Substitutions in a minibinder against a Symmachiella helix-turn-helix domain protein

The starting design was a 78-residue minibinder that laid a strand along a target strand and set a helix against the neighbouring surface. Its target was a helix-turn-helix domain protein from Symmachiella. All structures and binding outcomes described here were computed, not measured.

Target sequence: MKTYEFTLFIDGMTESTDEFANAMFEAGCDDGTCGSSCGRVFIAFDREADSFLEAVLSAISDVHRGGYQVWRIDEADQVTQSDIARRLSVSRQMVHQYVSGQRGPGDFPPPMSDTKSGQKLWSWGEVAEWLHVNNFLDEEIVEQSSIINVINSFLSIRREEGLKPQLVKTIRKAVLS

Starting design: MSFLDSLPGYSRNPSNRQSPQLERDGDRVRLAAFGYFWVYENGEFYLEGKIPDPEPPTPKEEKRLERALRVARRLLER

Structure prediction before any mutation:
Amino acid sequence: MKTYEFTLFIDGMTESTDEFANAMFEAGCDDGTCGSSCGRVFIAFDREADSFLEAVLSAISDVHRGGYQVWRIDEADQVTQSDIARRLSVSRQMVHQYVSGQRGPGDFPPPMSDTKSGQKLWSWGEVAEWLHVNNFLDEEIVEQSSIINVINSFLSIRREEGLKPQLVKTIRKAVLS
Amino acid sequence: MSFLDSLPGYSRNPSNRQSPQLERDGDRVRLAAFGYFWVYENGEFYLEGKIPDPEPPTPKEEKRLERALRVARRLLER
Repeated sequence: MKTYEFTLFIDGMTESTDEFANAMFEAGCDDGTCGSSCGRVFIAFDREADSFLEAVLSAISDVHRGGYQVWRIDEADQVTQSDIARRLSVSRQMVHQYVSGQRGPGDFPPPMSDTKSGQKLWSWGEVAEWLHVNNFLDEEIVEQSSIINVINSFLSIRREEGLKPQLVKTIRKAVLS
Repeated sequence: MSFLDSLPGYSRNPSNRQSPQLERDGDRVRLAAFGYFWVYENGEFYLEGKIPDPEPPTPKEEKRLERALRVARRLLER
């Protein structure tokens, strides 16, 4: 058993309340800390489980049992070099050296897009995989990224189904045929 | 243990069973837990207030407070 740290954002709320915090405690989330930031409500877990997937799925289940809806897991796939440095706990200069080929074997993933300001964005999933293949990152981190991306995709689709069910039905029929 | 002993104004007699709650506002995090109200800012916790505390904390409640303090620091270190 390991302790996994992750944060779930809660849909439909702009501030944490005693009612929310008590509901989370009663639903089995005493290993979670409720709060709010910039109008987004969250619960930050330190959950013991046999795997990250088990930890996150059980936490989502507990939140739903408490009467609240999970909006997303707190991690974005689109990252800047500064974001990469932060996630790896290394300097931005070191990340730049990987990107430029000055460090490592070269062939660092290309950016997936630019912002309008010219800021380059990478896929964290691609970056994490590259680091893992080159023995710079534990496989577990790559798996966690994939799990988060899949779950957040399902949560996003579920929200859109609730808002625009006919649009989602049309798209699903066309895309999955 | 030593982490809680360094917390400003903390007594092992918290006022109630209020679950810990955080509120981030820019470079500050407010923490409300068990009748205490702290602000985390500039790498330090400051006591903002408390209510009278008739009950001692359980070890489980202290564990939850320690967790909330770690999360508060984590929110600003990102």

On the binder's strand, Leu22 and Arg24 made backbone hydrogen bonds along target Cys34 and Ser36, while Gln21 bonded to the target's Ser16 to Asp18 stretch. The binder's helix presented lysine and arginine side chains to acidic target residues, including Glu5, Asp30 and Asp46, and rested Val71 and Leu75 on target Ala44 and Phe42. The starting design served as the first lead.

The first variant, R70E, replaced a helix arginine that formed a salt bridge with target Asp46. Predicted affinity fell sharply. Glu70 sat near the like charge of target Glu5, and binder Arg74 also lost its bridge to Asp46. Turning an attraction into a repulsion on this acidic surface was the likely cause.

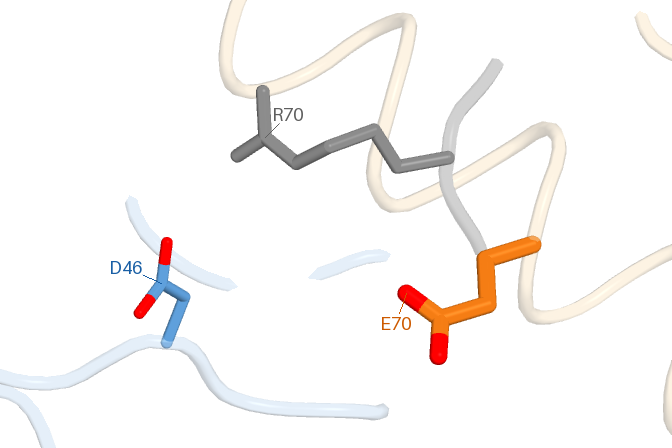
R70E beside target Asp46, with the old side chain in gray, the new one in orange and the target in blue. Here and below, any dashes link polar atoms that lie close in one sampled model; only those that persist from model to model count as bonds in the text.

S19L and A68M came together. Loop residue Ser19 had only grazed target Ala21, Asn22 and Phe25, and helix residue Ala68 just reached target Thr33. The predicted effect was a reduction in binding. Leu19 settled on Ala21 and Phe25, and Met68 on Thr33, but the pose shifted and binder Arg64 left Phe25. The added bulk may have displaced existing contacts, though neither substitution could be blamed individually.

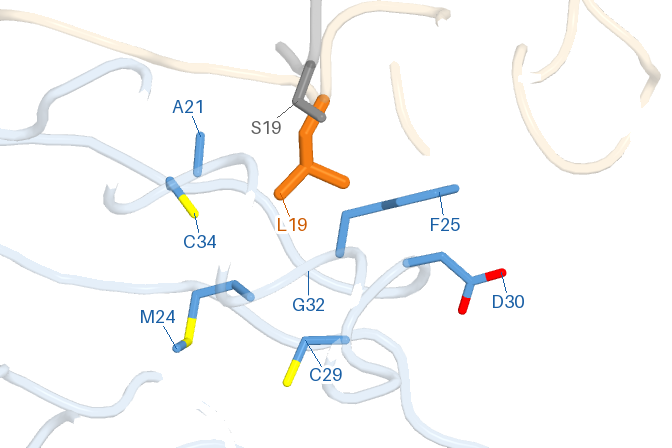
S19L among target residues including Ala21, Met24 and Phe25.

R67Y altered a helix arginine that hydrogen-bonded to the backbone of target Asp30 and Asp31 and formed a salt bridge with Asp46. Modelled binding was much weaker, and no reliable bound arrangement emerged. A rigid aromatic ring may fit this polar site poorly.

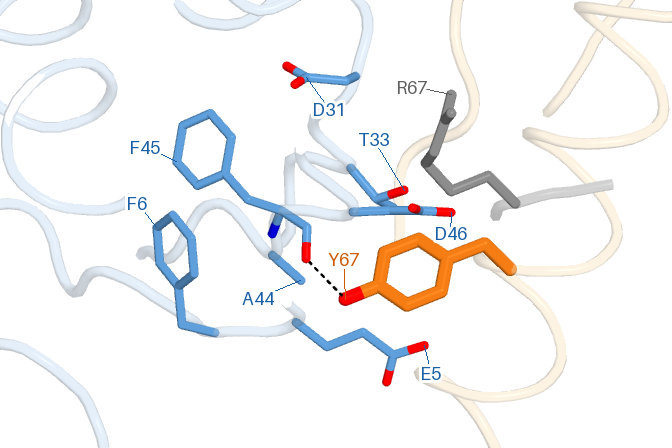
R67Y with target residues including Asp31, Thr33 and Asp46.

R67K exchanged the same arginine for another positive residue. The prediction pointed to a worse binder. Lys67 lay against target Asp46 without the salt bridge or the bonds to the backbone, suggesting that charge alone did not suit this position.

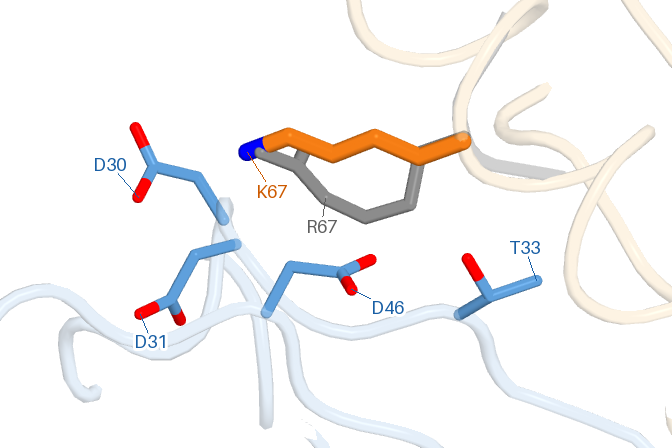
R67K with target Asp30, Asp31, Thr33 and Asp46.

R67N put a short, neutral amide in that arginine's place. Against the current lead, predicted binding was roughly a tie, so the lead was kept. Asn67 only brushed target Thr33 and Asp46. Arginine's bonds thus appeared dispensable, and the contacts did not explain why asparagine fared better than lysine.

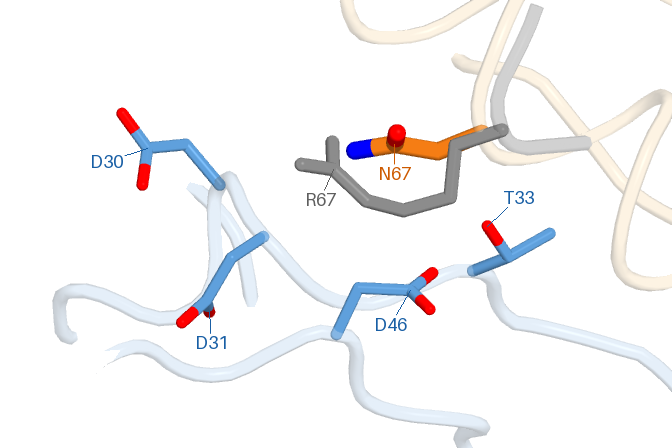
R67N with target Asp30, Asp31, Thr33 and Asp46.

L22N changed the strand leucine that rested on target Thr33 and paired with the backbone of Cys34 and Ser36. Computed affinity was reduced. The binder adopted a different pose, in which Asn22 had no lasting target contact. Asparagine favors strands less than leucine does and offers little nonpolar surface, which may have undermined the pairing.

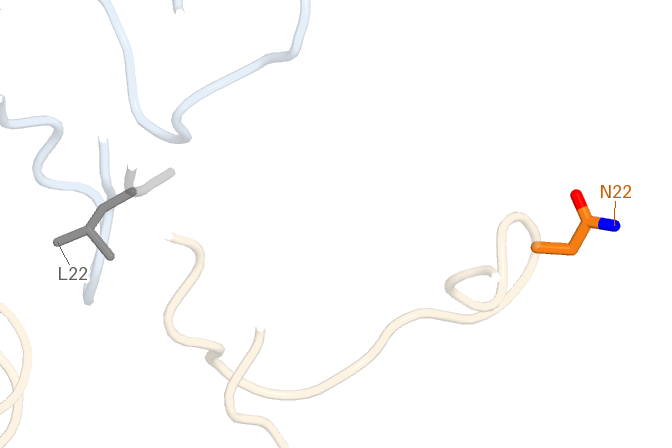
L22N, with the old binder laid onto the new pose.

The next variant combined L22M, at that same strand position, with R78V, which removed the terminal arginine's salt bridge to target Asp74. The computed effect on binding was a reduction. Met22 kept the backbone pairing but leaned on target Phe42 instead of Thr33, and Val78 found no stable partner. Altered packing, the lost bridge or both could have been responsible.

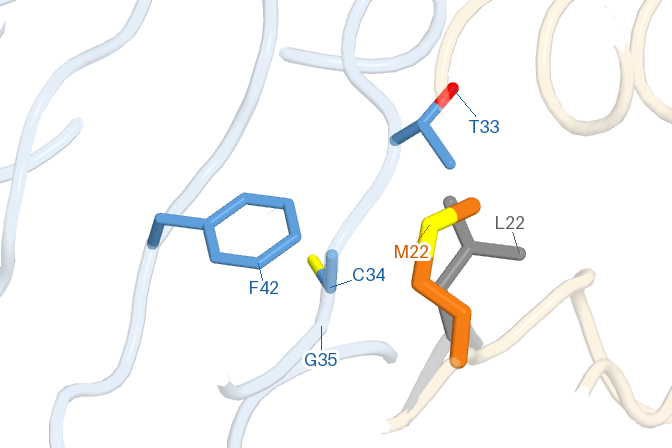
L22M with target Thr33, Cys34, Gly35 and Phe42.

S19H was paired with E23D. Ser19 lay at the fringe of target Ala21, Asn22 and Phe25, and strand residue Glu23 scarcely met target Ser36. Binding was predicted to be stronger, and this variant became the current lead. His19 nestled against that patch of target helix, while Asp23 hydrogen-bonded to Ser36. A flat, polar ring plausibly suits a mixed aromatic and polar surface, but the credit could not be divided between the substitutions.

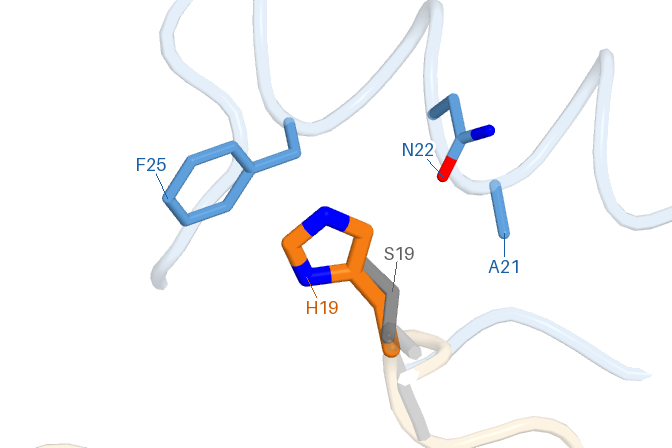
S19H against target Ala21, Asn22 and Phe25.

N13S changed a loop asparagine with no persistent target contact. It was expected to be a worse binder than the current lead. Ser13 made no lasting contact either, and binder Val71 gained one with target Phe42, so the contacts left the decline unexplained.

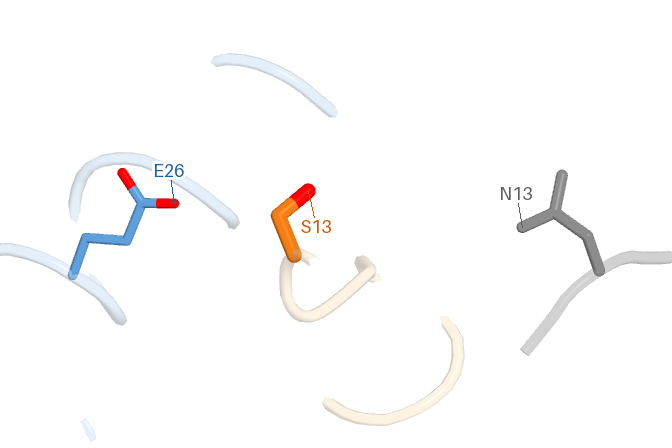
N13S near target Glu26, with the old binder laid onto the new pose.

R64I and L75F both changed the helix. Arg64 had lain on target Phe25 and bonded to the backbone of Asp30, while Leu75 touched target Phe42. The current lead held a large predicted advantage. Ile64 still met Phe25 but could not make the hydrogen bond, and Phe75 spread across target Ser37 and Phe42. Losing a positive, bond-donating group near Asp30 may have hurt, as may crowding by the larger ring.

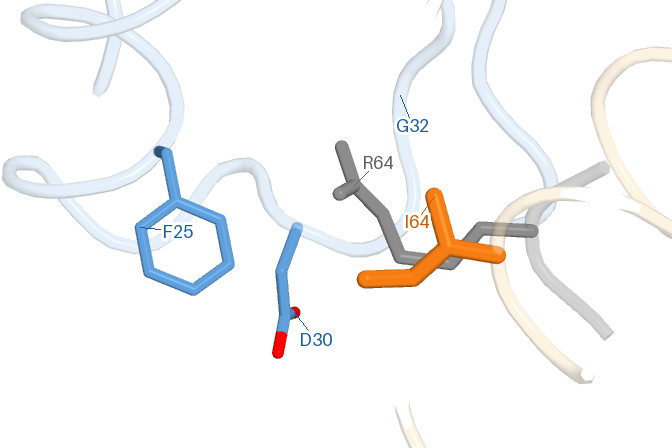
R64I with target Phe25, Asp30 and Gly32.

D23F replaced the strand aspartate that hydrogen-bonded to target Ser36. Predicted affinity improved, and the variant became the current lead, retaining His19. Phe23 lay against target Ser16, and binder Pro8 gained contact with target Glu15. The ring probably covered more surface, and it removed a negative charge facing an acidic target, together outweighing the lost bond.

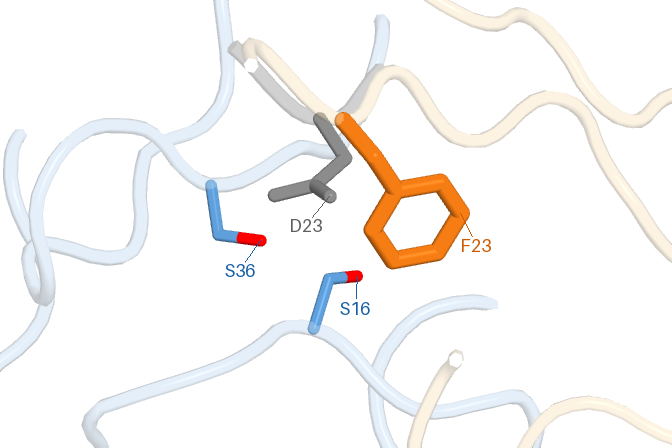
D23F with target Ser16 and Ser36.

F23E and D25E were then made together on the strand, where Phe23 rested on target Ser16 and Asp25 had no regular partner. The modelled effect was a reduction in binding. Glu23 only skimmed target Ser36, and Glu25 stayed unengaged. Binder Pro8 lost target Glu15, and binder Ser11 lost a backbone hydrogen bond to target Asp18, hinting that the ring had helped seat that loop.

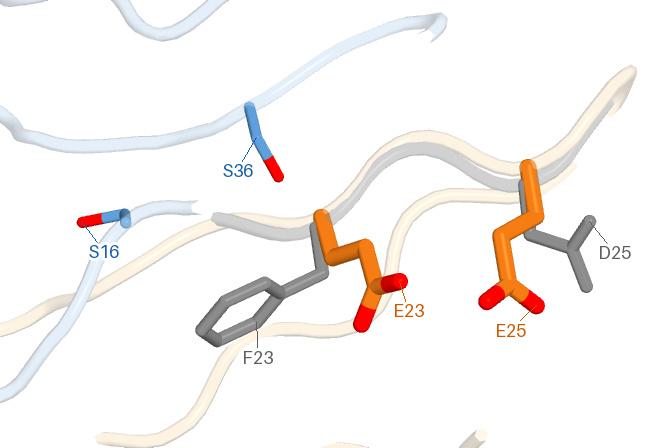
F23E and D25E, with target Ser16 and Ser36.

D25E was next made alone, lengthening the unengaged aspartate. Predicted binding was about the same, and the lead stood. Glu25 again made no lasting contact, which implicated F23E in the preceding decline.

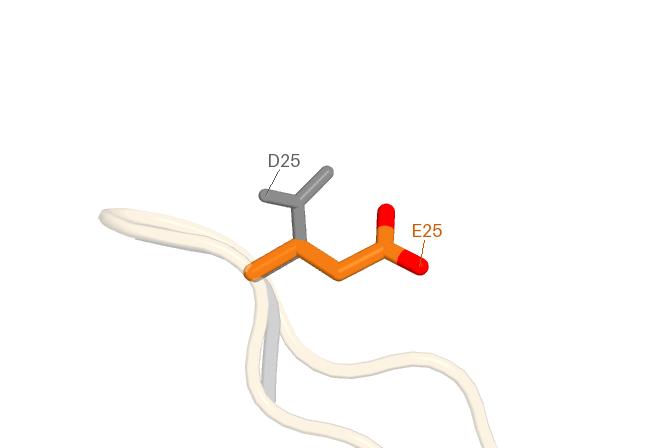
Close-up of D25E on the binder.

P20K was combined with R74K. Loop residue Pro20 had lightly touched target Thr33 and Cys34, and helix residue Arg74 formed a salt bridge with target Glu5. The prediction indicated a much worse binder. Neither lysine held a target contact, the pose shifted, and binder Pro8, Ser11 and Gln21 all lost interactions. Proline's rigidity, arginine's reach or both may have been holding the arrangement in place.

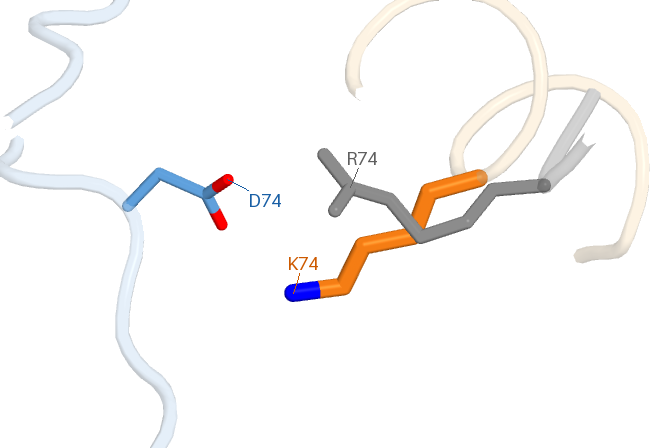
R74K with target Asp74, the old binder laid onto the new pose.

N13S was made again, now alongside Phe23, at a loop position still without a stable target partner. Against the current lead, computed binding was about even, and the substitution was not kept. Ser13 remained unengaged, and binder Ser11 lost its bond to target Asp18. Given its earlier result, any cost of N13S seemed to depend on the background or on uncertainty in the prediction.

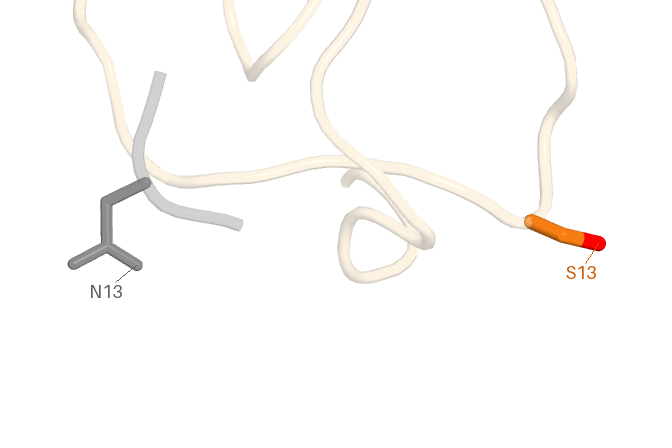
N13S, with the old binder laid onto the new pose.

The best design overall was the lead produced by D23F. It differed from the start by S19H and E23F, and was predicted to bind far better, with a confidently modelled interface.

Final design: MSFLDSLPGYSRNPSNRQHPQLFRDGDRVRLAAFGYFWVYENGEFYLEGKIPDPEPPTPKEEKRLERALRVARRLLER

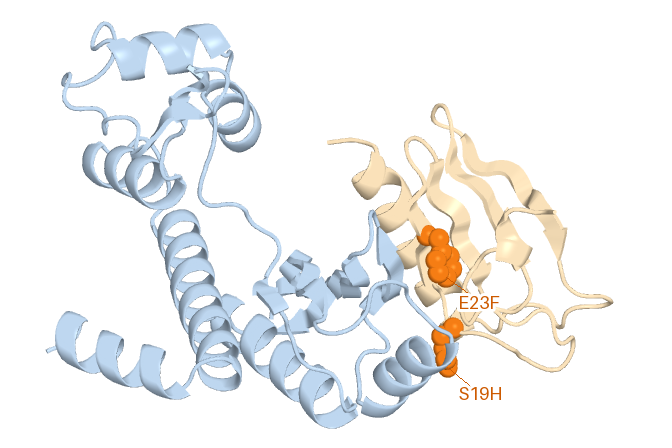
The final complex, with the target in pale blue, the binder in pale orange and the changed side chains as orange spheres.

For this target, the predictions favor a binder strand paired with target Cys34 and Ser36, with leucine at binder position 22 and Gln21 bonding to the target's Ser16 to Asp18 stretch. They favor phenylalanine over an acid at binder position 23, and the best design set His19 against target Phe25, although that substitution was never isolated. On the binder's helix, they favor positive side chains facing the acidic surface, most clearly Arg70 at target Asp46, with Val71 and Leu75 supplying nonpolar contact. Position 67 accepted arginine or asparagine, while lysine and especially tyrosine were disfavored. Binder Pro20, Arg64, Arg74 and Leu75 seem worth keeping, though each was changed only in a pair. The predictions argue against negative charge near target Glu5 and Asp46, and against changes that unsettle the strand pairing or shift the pose.